# Variants of a minibinder against YggL

The target was the 50S ribosome-binding protein YggL from Gammaproteobacteria.

Target sequence: MKSLSAHEINKPRNRRLRKKLRIAEFREFGIDIRIVFCREIISHDAALDLWIDFVESQDWAFGGGGNEGGESFSGFICHSGRGTLAEPDLLAIQEWSKKQNWIKNVTHNLQDAWHSN

Starting binder sequence: MISKEVRKAFMELAESYQYADAGNRTELEVLKGGYNFILKVEKLKDSYDGELIISKNGIVLFEEKKNVKNEKELEKALKEFVKIIKEYLAQ

In silico complex, binder last:
């Protein structure tokens, strides 16, 4: 779906159109994510496996990548269908990451899934 | 929809990778030796599509798509795709 400019996002519109365009109260958010981990504890592919298992358990879509043998991977997560991610989903990531002894750092930020840069 | 075994085999070939999973679709792209290898899987109502695309310098060198009925047959098809990739890398 084509991203709207800031001008188009702020145009007055009725509720049905705001919902169709995913603006105002119908904005859909995802999360930019970066995970830095300790390779002395876990391999890159094993870390990715655990991350993908978590994403699947939450029924999220994920797109991202990294370099083989690297100490991090990054990407974007969003709702697998129509819907939005929010602060409880950030908390879910935080709680999951605290249980992983191999994670050094997790960076996560809510981002508009449709109209972001 | 891509098993951990197949994903690991595909990623072990990579200098870098991109992975995307969105509902009924999973894509895995790896870069190695100047090649782009793209594995695409889509879950349909009663079947699965598996696709391998191999390109180099923006030119598609190989493209194969298979429709299979279940996850066991999908696994076999994807393992055959990994074998094809290894043949390209052995050149």
């Amino acid at each position: 779906m084509k991203s709207l400019s800031a001008h188009e996002i702020n145009k007055p519109r009725n509720r049905r159109l705001r919902k169709k365009l995913r603006i105002a109260e119908f904005r859909e958010f995802g999360i930019d994510i970066r995970i830095v981990f300790c390779r002395e504890i876990i391999s890159h592919d094993a870390a990715l496996d655990l991350w993908i298992d978590f994403v699947e358990s939450q029924d999220w879509a994920f797109g991202g990548g990294g370099n083989e043998g690297g100490e991090s991977f990054s990407g974007f997560i969003c709702h697998s269908g129509r819907g939005t991610l929010a602060e409880p989903d950030l908390l879910a990531i935080q709680e999951w990451s605290k249980k992983q002894n191999w994670i050094k750092n997790v960076t996560h930020n809510l981002q508009d899934a449709w109209h972001s840069n | 929809m891509i098993s951990k075994e197949v994903r690991k085999a595909f990623m072990e070939l990579a200098e870098s990778y991109q992975y995307a999973d969105a509902g009924n679709r999973t894509e895995l792209e790896v870069l190695k030796g100047g090649y782009n290898f793209i594995l695409k899987v889509e879950k349909l109502k009663d079947s699965y599509d598996g696709e391998l695309i191999i390109s180099k310098n923006g030119i598609v060198l190989f493209e194969e798509k298979k429709n299979v009925k279940n996850e066991k047959e999908l696994e076999k098809a994807l393992k055959e795709f990994v074998k094809i990739i290894k043949e390209y890398l052995a050149q």

All structures and binding outcomes described here were predicted computationally, and none was measured.

## 1. Ala20→Met

Against the target, the Ala20→Met form was predicted to perform on a par with the parent sequence, here the starting design. Ala20, on the binder's first strand, only grazed target Phe62 and Gly63. Methionine rested more fully against Gly63, but to no evident benefit, and alanine was kept.

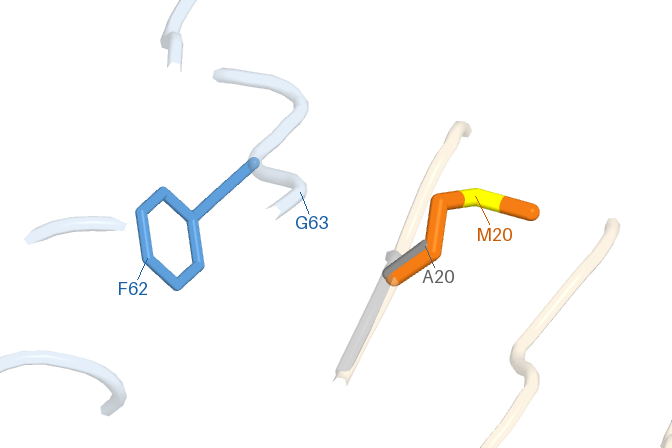
Ala20→Met, with the old side chain in gray, the new one in orange and target Phe62 and Gly63 in blue. In every panel, a dashed line is a polar contact in that particular model; only those that persist from model to model count as bonds in the text.

## 2. Tyr19→Phe

Predicted affinity after Tyr19→Phe stood below that of the parent sequence. Tyr19, on the same strand, lay against target Ile52 and Phe62 and formed a backbone hydrogen bond with Gly64. Phenylalanine lacks only the hydroxyl, yet the variant could not be placed reliably on the target. The contacts did not explain the loss, and tyrosine stayed.

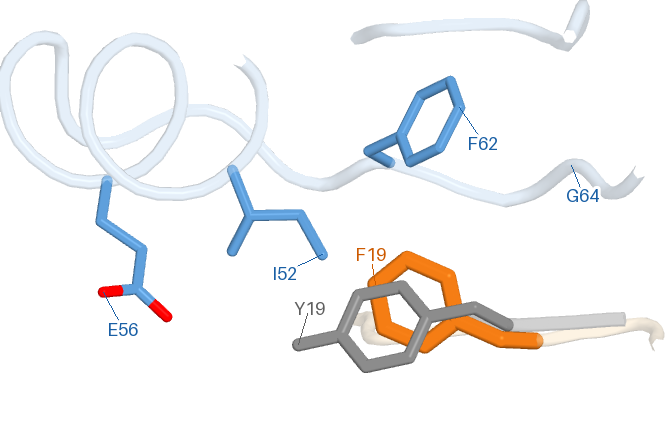
Tyr19→Phe beside target Ile52, Glu56, Phe62 and Gly64.

## 3. Tyr17→Leu

The computed verdict on Tyr17→Leu was greatly reduced binding. In the parent sequence, this strand tyrosine hydrogen-bonded to target His44, nestled against His44, Leu48, Gly65 and Gly66, and paired with the Gly66 backbone. The leucine variant had no dependable bound structure and was discarded. Glycines leave a strand's surface exposed, and a broad, flat ring probably covered it better than a short, branched side chain could.

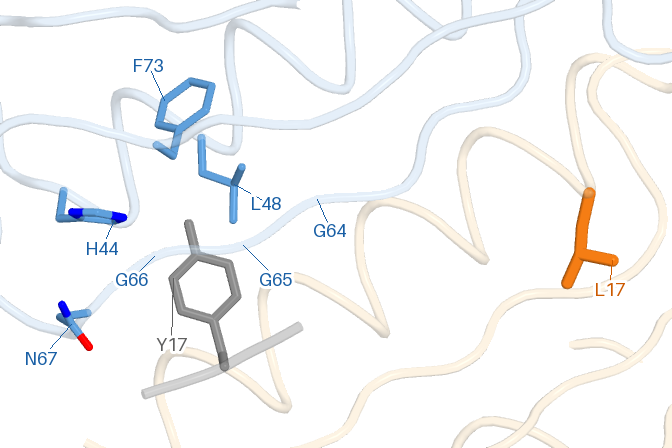
Tyr17→Leu overlaid on the parent pose, near target His44, Leu48, Gly65 and Gly66.

## 4. Tyr17→Trp

Tyr17→Trp rendered the binder neither more nor less potent in the prediction. Tryptophan preserved the contacts of tyrosine, including the hydrogen bond to target His44, while also reaching Phe73 and adding a hydrogen bond to the Gly66 backbone. The site thus appeared to accept another large, hydrogen-bonding aromatic residue, but without a gain Tyr17 was retained.

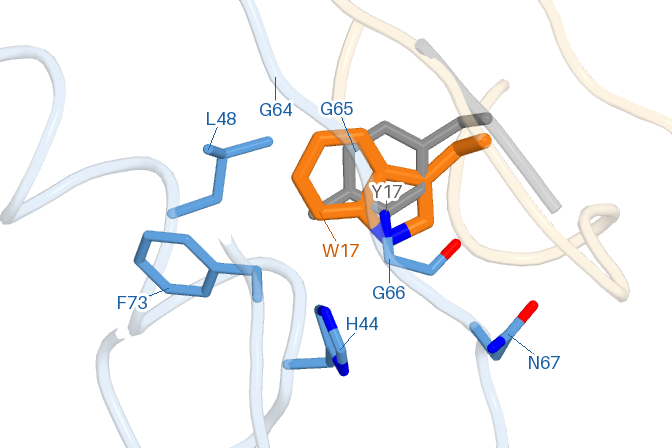
Tyr17→Trp among target His44, Leu48, Gly66 and Phe73.

## 5. Lys4→Tyr/Ala14→His/Tyr17→Asn

The Lys4→Tyr/Ala14→His/Tyr17→Asn form was predicted to perform far worse than the parent sequence and was dropped. It removed the charge through which Lys4, on the binder's first helix, formed a salt bridge with target Asp53. It also enlarged a loop residue at the edge of target Glu68 and took away the ring at position 17. No reliable complex emerged. Loss of the ring was a plausible cause, although the mutations were not separated here.

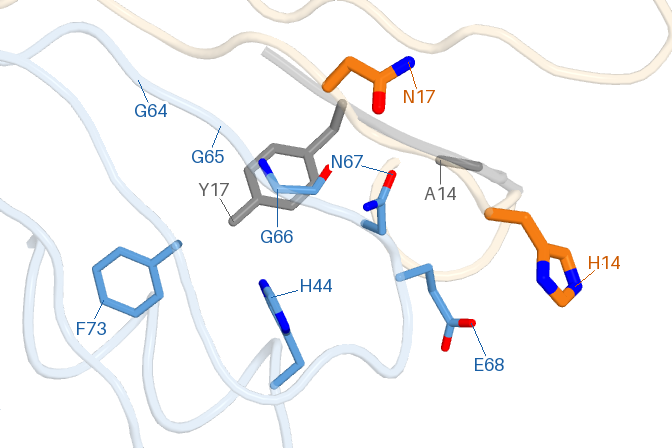
Tyr17→Asn and Ala14→His overlaid on the parent pose, near target His44, Gly66 and Glu68.

## 6. Asp21→Met

Modelled affinity after Asp21→Met stood above that of the parent sequence. Asp21, on the binder's first strand, had held a negative charge close to target Glu56. Methionine kept the backbone hydrogen bond to target Phe62 and settled against Val55, Glu56 and Phe62. Relief of repulsion and new nonpolar contact probably both helped. This variant became the parent sequence.

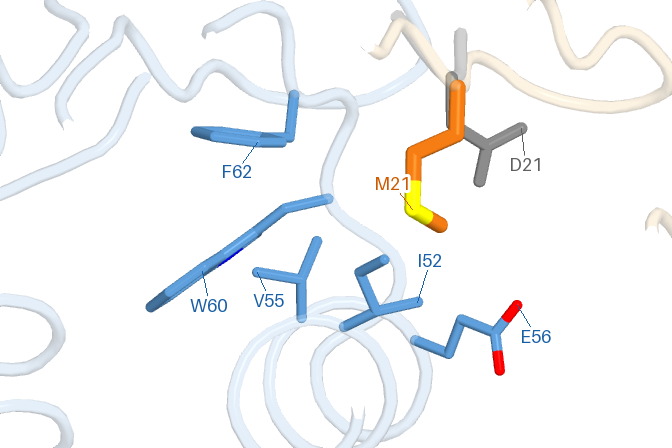
Asp21→Met beside target Val55, Glu56 and Phe62.

## 7. Tyr17→Asn

The predicted verdict on Tyr17→Asn alone was sharply reduced binding. Asparagine can form hydrogen bonds, but was presumably too small to span target His44, Leu48, Gly65 and Gly66 as tyrosine had. The variant lacked a trustworthy pose and was rejected. This mutation could therefore have sufficed for the loss in variant 5.

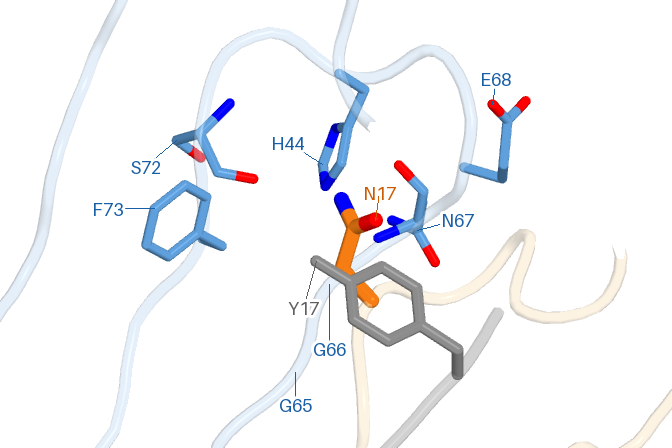
Tyr17→Asn overlaid on the parent pose, near target His44, Gly65, Gly66 and Phe73.

## 8. Glu15→Leu

Glu15→Leu rendered the binder far less potent in the prediction. Glu15, early in the binder's first strand, made only glancing contact with target Asn67 and Glu68, and the leucine variant could not be positioned with confidence. Such slight contacts did not account for so large an effect. Glutamate was kept.

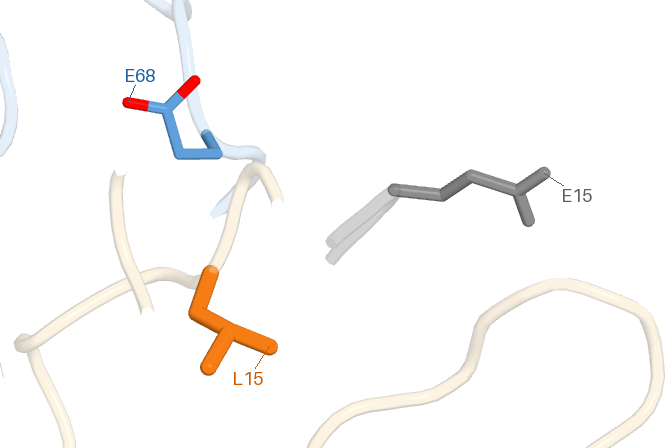
Glu15→Leu overlaid on the parent pose, near target Glu68.

## 9. Leu13→Gly/Tyr19→Phe/Ile85→Lys

Against the target, the Leu13→Gly/Tyr19→Phe/Ile85→Lys form was predicted to outperform the parent sequence, and all three mutations were carried forward. Phe19 lay against target Ile52 and Phe62, whereas the tyrosine ring in this parent engaged only Ile52; the backbone bond to Gly64 persisted. Gly13, in a binder loop, now brushed target Glu68, while position 85 on the second helix still made no lasting contact. Binder Tyr17 also gained contact with target Glu68, and binder Ser16 lost contact with target Asn67. No single mutation could be credited, particularly as Tyr19→Phe alone had been unfavorable in the starting design.

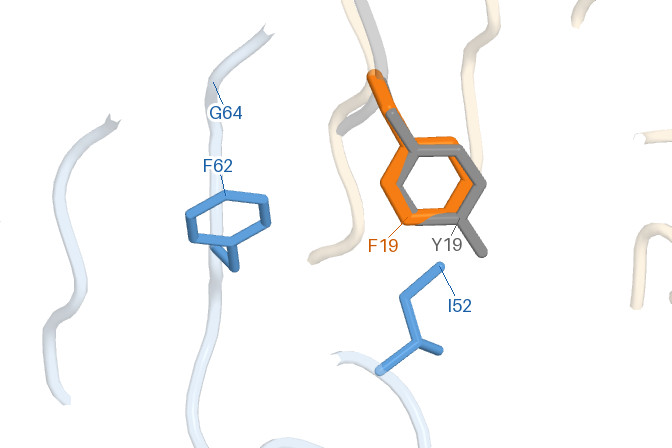
Tyr19→Phe beside target Ile52, Phe62 and Gly64.

## 10. Arg7→Met/Gly13→Glu/Met21→Leu

Computed affinity after Arg7→Met/Gly13→Glu/Met21→Leu fell below that of the parent sequence, which was retained. Arg7, on the binder's first helix, had formed salt bridges with target Asp45 and Asp49 and leaned on Ile52; methionine merely skimmed Asp49 and Ile52. Leu21 kept its backbone bond and its contact with target Glu56, but lost the packing against Val55 and Phe62. Position 13 remained marginal to target Glu68. Either the lost salt bridges or the reduced packing could have contributed.

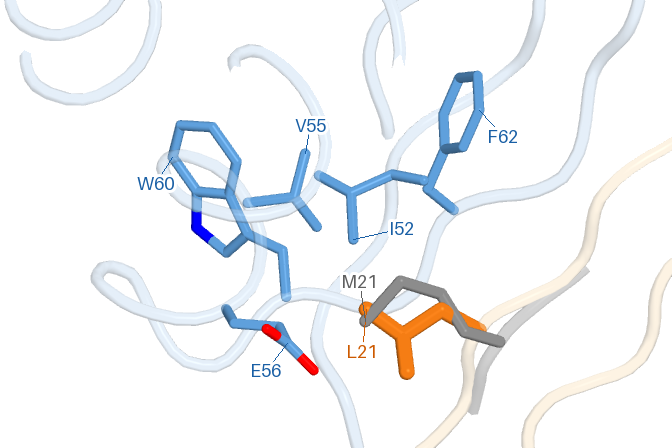
Met21→Leu beside target Val55, Glu56 and Phe62.

## 11. Lys8→His

The modelled verdict on Lys8→His was improved binding. Lys8, on the binder's first helix, had rested against target Asp45 without forming a salt bridge. Histidine kept that contact and also lay against Asp49, to which it hydrogen-bonded. A well-placed donor apparently suited this part of the acidic helix better than a flexible positive charge. The variant became the parent sequence.

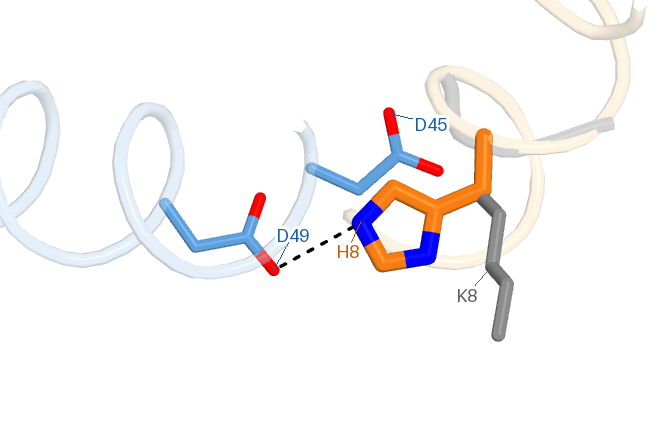
Lys8→His facing target Asp45 and Asp49.

## 12. Ala14→Ser/Tyr17→Trp/Gln18→His

Ala14→Ser/Tyr17→Trp/Gln18→His left the binder's predicted potency about the same. Trp17 again held the hydrogen bond to target His44 and reached Phe73, although it lost contact with Glu68. His18 lay over target Gly63 and Gly64, where glutamine had only grazed the strand, and Ser14 stayed at the fringe of Glu68. None of the mutations was adopted.

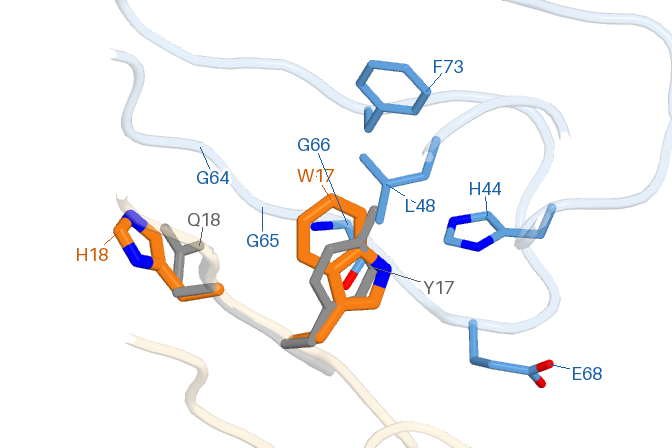
Tyr17→Trp and Gln18→His near target His44, Leu48, Gly64 and Phe73.

## 13. Glu15→Asp/Gln18→Glu/Phe19→Tyr

The Glu15→Asp/Gln18→Glu/Phe19→Tyr form was predicted to perform on a par with the parent sequence and was not taken further. Asp15 preserved both the negative charge and a backbone hydrogen bond with target Asn67, while Glu18 remained peripheral to Gly64 and Gly65. Tyr19 kept its contacts with target Ile52 and Gly64 but not Phe62. In this combination, phenylalanine showed no clear advantage over tyrosine.

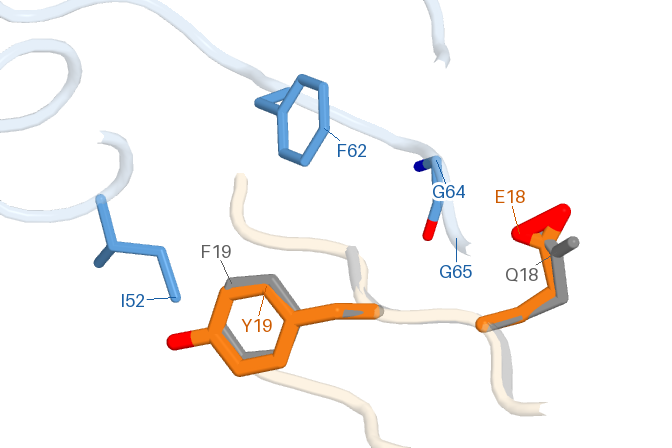
Phe19→Tyr and Gln18→Glu near target Ile52, Phe62, Gly64 and Gly65.

## 14. His8→Gln/Gln18→Phe/Met21→Lys

Expected affinity after His8→Gln/Gln18→Phe/Met21→Lys stood far below that of the parent sequence, and the variant was discarded. Gln8 still hydrogen-bonded to target Asp49 but lost the close fit against Asp45 and Asp49, while Phe18 gained contact with Gly63 and Gly64. Lys21 lay beside target Glu56 without a salt bridge and gave up side-chain contact with Val55 and Phe62. Poorer packing at binder positions 8 and 21 was a likely explanation, though no mutation was isolated.

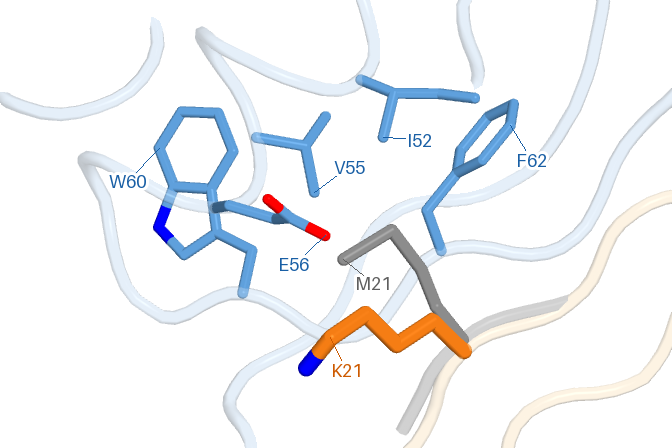
Met21→Lys beside target Val55, Glu56 and Phe62.

## 15. Ala20→Leu

The computed verdict on Ala20→Leu was essentially unchanged binding. Like alanine, leucine made only faint contact with target Phe62 and Gly63. Together with variant 1, this suggested that extra bulk here had little to engage, and Ala20 remained.

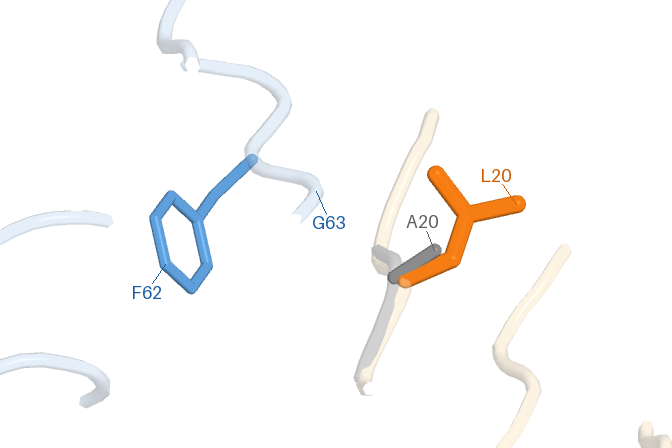
Ala20→Leu near target Phe62 and Gly63.

## 16. Phe19→Leu

Phe19→Leu rendered the binder neither more nor less potent, as modelled. Leucine maintained contact with target Ile52 and the backbone bond to Gly64, but lost Phe62. Nearby, the side chain of binder Met21 exchanged target Val55 and Phe62 for Ile52. The hydrophobic patch seemed able to accommodate a different packing arrangement. Phe19 was kept.

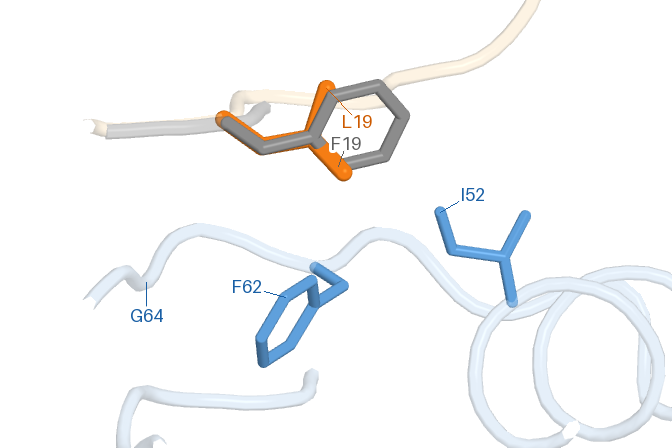
Phe19→Leu beside target Ile52, Phe62 and Gly64.

## 17. Met11→Arg

Against the target, the Met11→Arg form was predicted to match the parent sequence. Met11, on the binder's first helix, rested on target Leu48. Arginine preserved this contact and added salt bridges to Asp45 and Glu68, while binder Glu15 gained a backbone bond to target Glu68. The cost of desolvating and ordering the charged groups may have offset these additions. Methionine was retained.

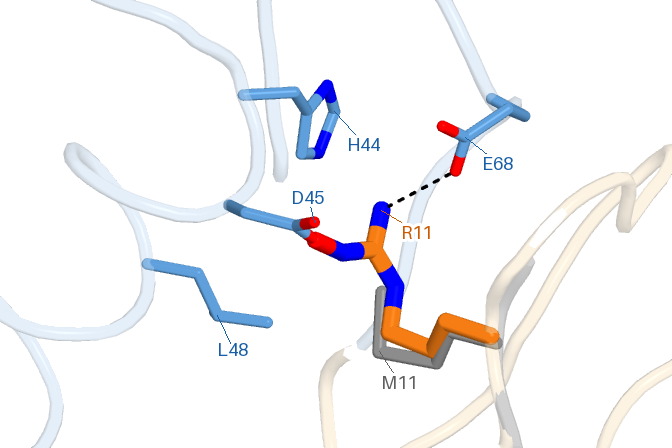
Met11→Arg among target His44, Asp45, Leu48 and Glu68.

## 18. Phe19→Ile

Predicted affinity after Phe19→Ile stood about level with that of the parent sequence. Isoleucine kept contact with target Phe62 and lost Ile52, the reverse of leucine, while the backbone bond to Gly64 held. Binder Met21 again shifted from target Val55 and Phe62 to Ile52, perhaps compensating. The mutation was not adopted.

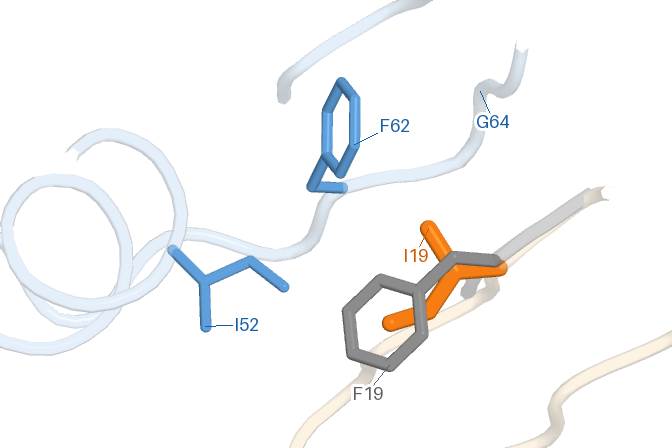
Phe19→Ile beside target Ile52, Phe62 and Gly64.

## 19. Tyr17→His

The modelled verdict on Tyr17→His was reduced binding. Histidine still lay against target His44, Gly65 and Gly66, kept the backbone pairing and added a hydrogen bond to the Gly66 backbone. However, it lost the hydrogen bond to His44 and the contacts with Leu48, Asn67 and Glu68. Its smaller ring apparently filled only part of the site, consistent with a milder loss than those seen for leucine and asparagine. Tyr17 stayed.

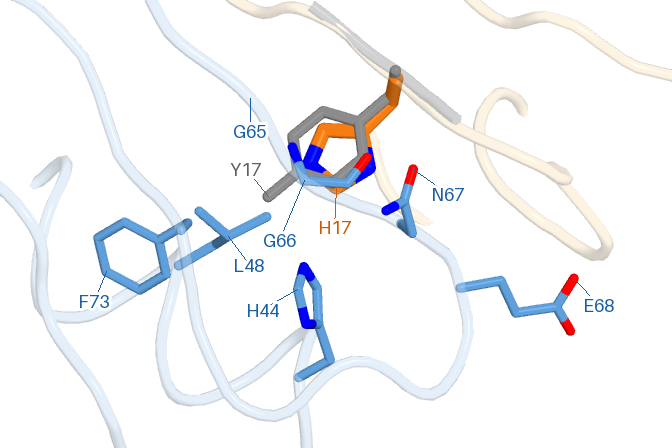
Tyr17→His among target His44, Leu48, Gly65, Gly66, Asn67 and Glu68.

## The resulting design and the target's preferences

The best design overall was variant 11, which carried Lys8→His/Leu13→Gly/Tyr19→Phe/Asp21→Met/Ile85→Lys. It was predicted to bind far better than the starting design, and its interface was modelled with confidence.

Final binder sequence: MISKEVRHAFMEGAESYQFAMAGNRTELEVLKGGYNFILKVEKLKDSYDGELIISKNGIVLFEEKKNVKNEKELEKALKEFVKIKKEYLAQ

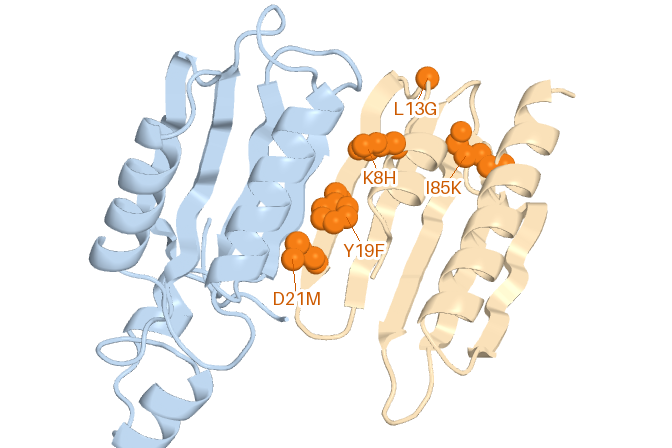
The whole final complex, with the target in pale blue, the binder in pale orange and side chains that differ from the start as orange spheres.

The predictions favored a binder strand whose positions 17, 19 and 21 paired through the backbone with target Gly66, Gly64 and Phe62. Position 17 needed a large aromatic side chain able to reach target Leu48 and hydrogen-bond to His44. Tyrosine and tryptophan served, whereas histidine, and especially leucine and asparagine, were best avoided. Position 19 accepted several hydrophobic residues in the later designs, although the starting design preferred tyrosine to phenylalanine. Position 21 favored methionine over an acidic residue beside target Glu56; leucine and lysine appeared there only in unfavorable combinations. Position 15 was best left acidic, and enlarging Ala20 brought nothing.

On the binder's first helix, the favored design met the target's acidic surface with positive charges and hydrogen-bond donors: Lys4 opposite Asp53, and Arg7 and His8 opposite Asp49. Variants that replaced these residues fared worse, though always alongside other mutations. At position 11, the long side chain of either methionine or arginine covered target Leu48. Added contacts did not by themselves raise predicted affinity, and the predictions favored keeping the large ring at position 17, nonpolar packing at 19 and 21, and negative charge away from target Glu56.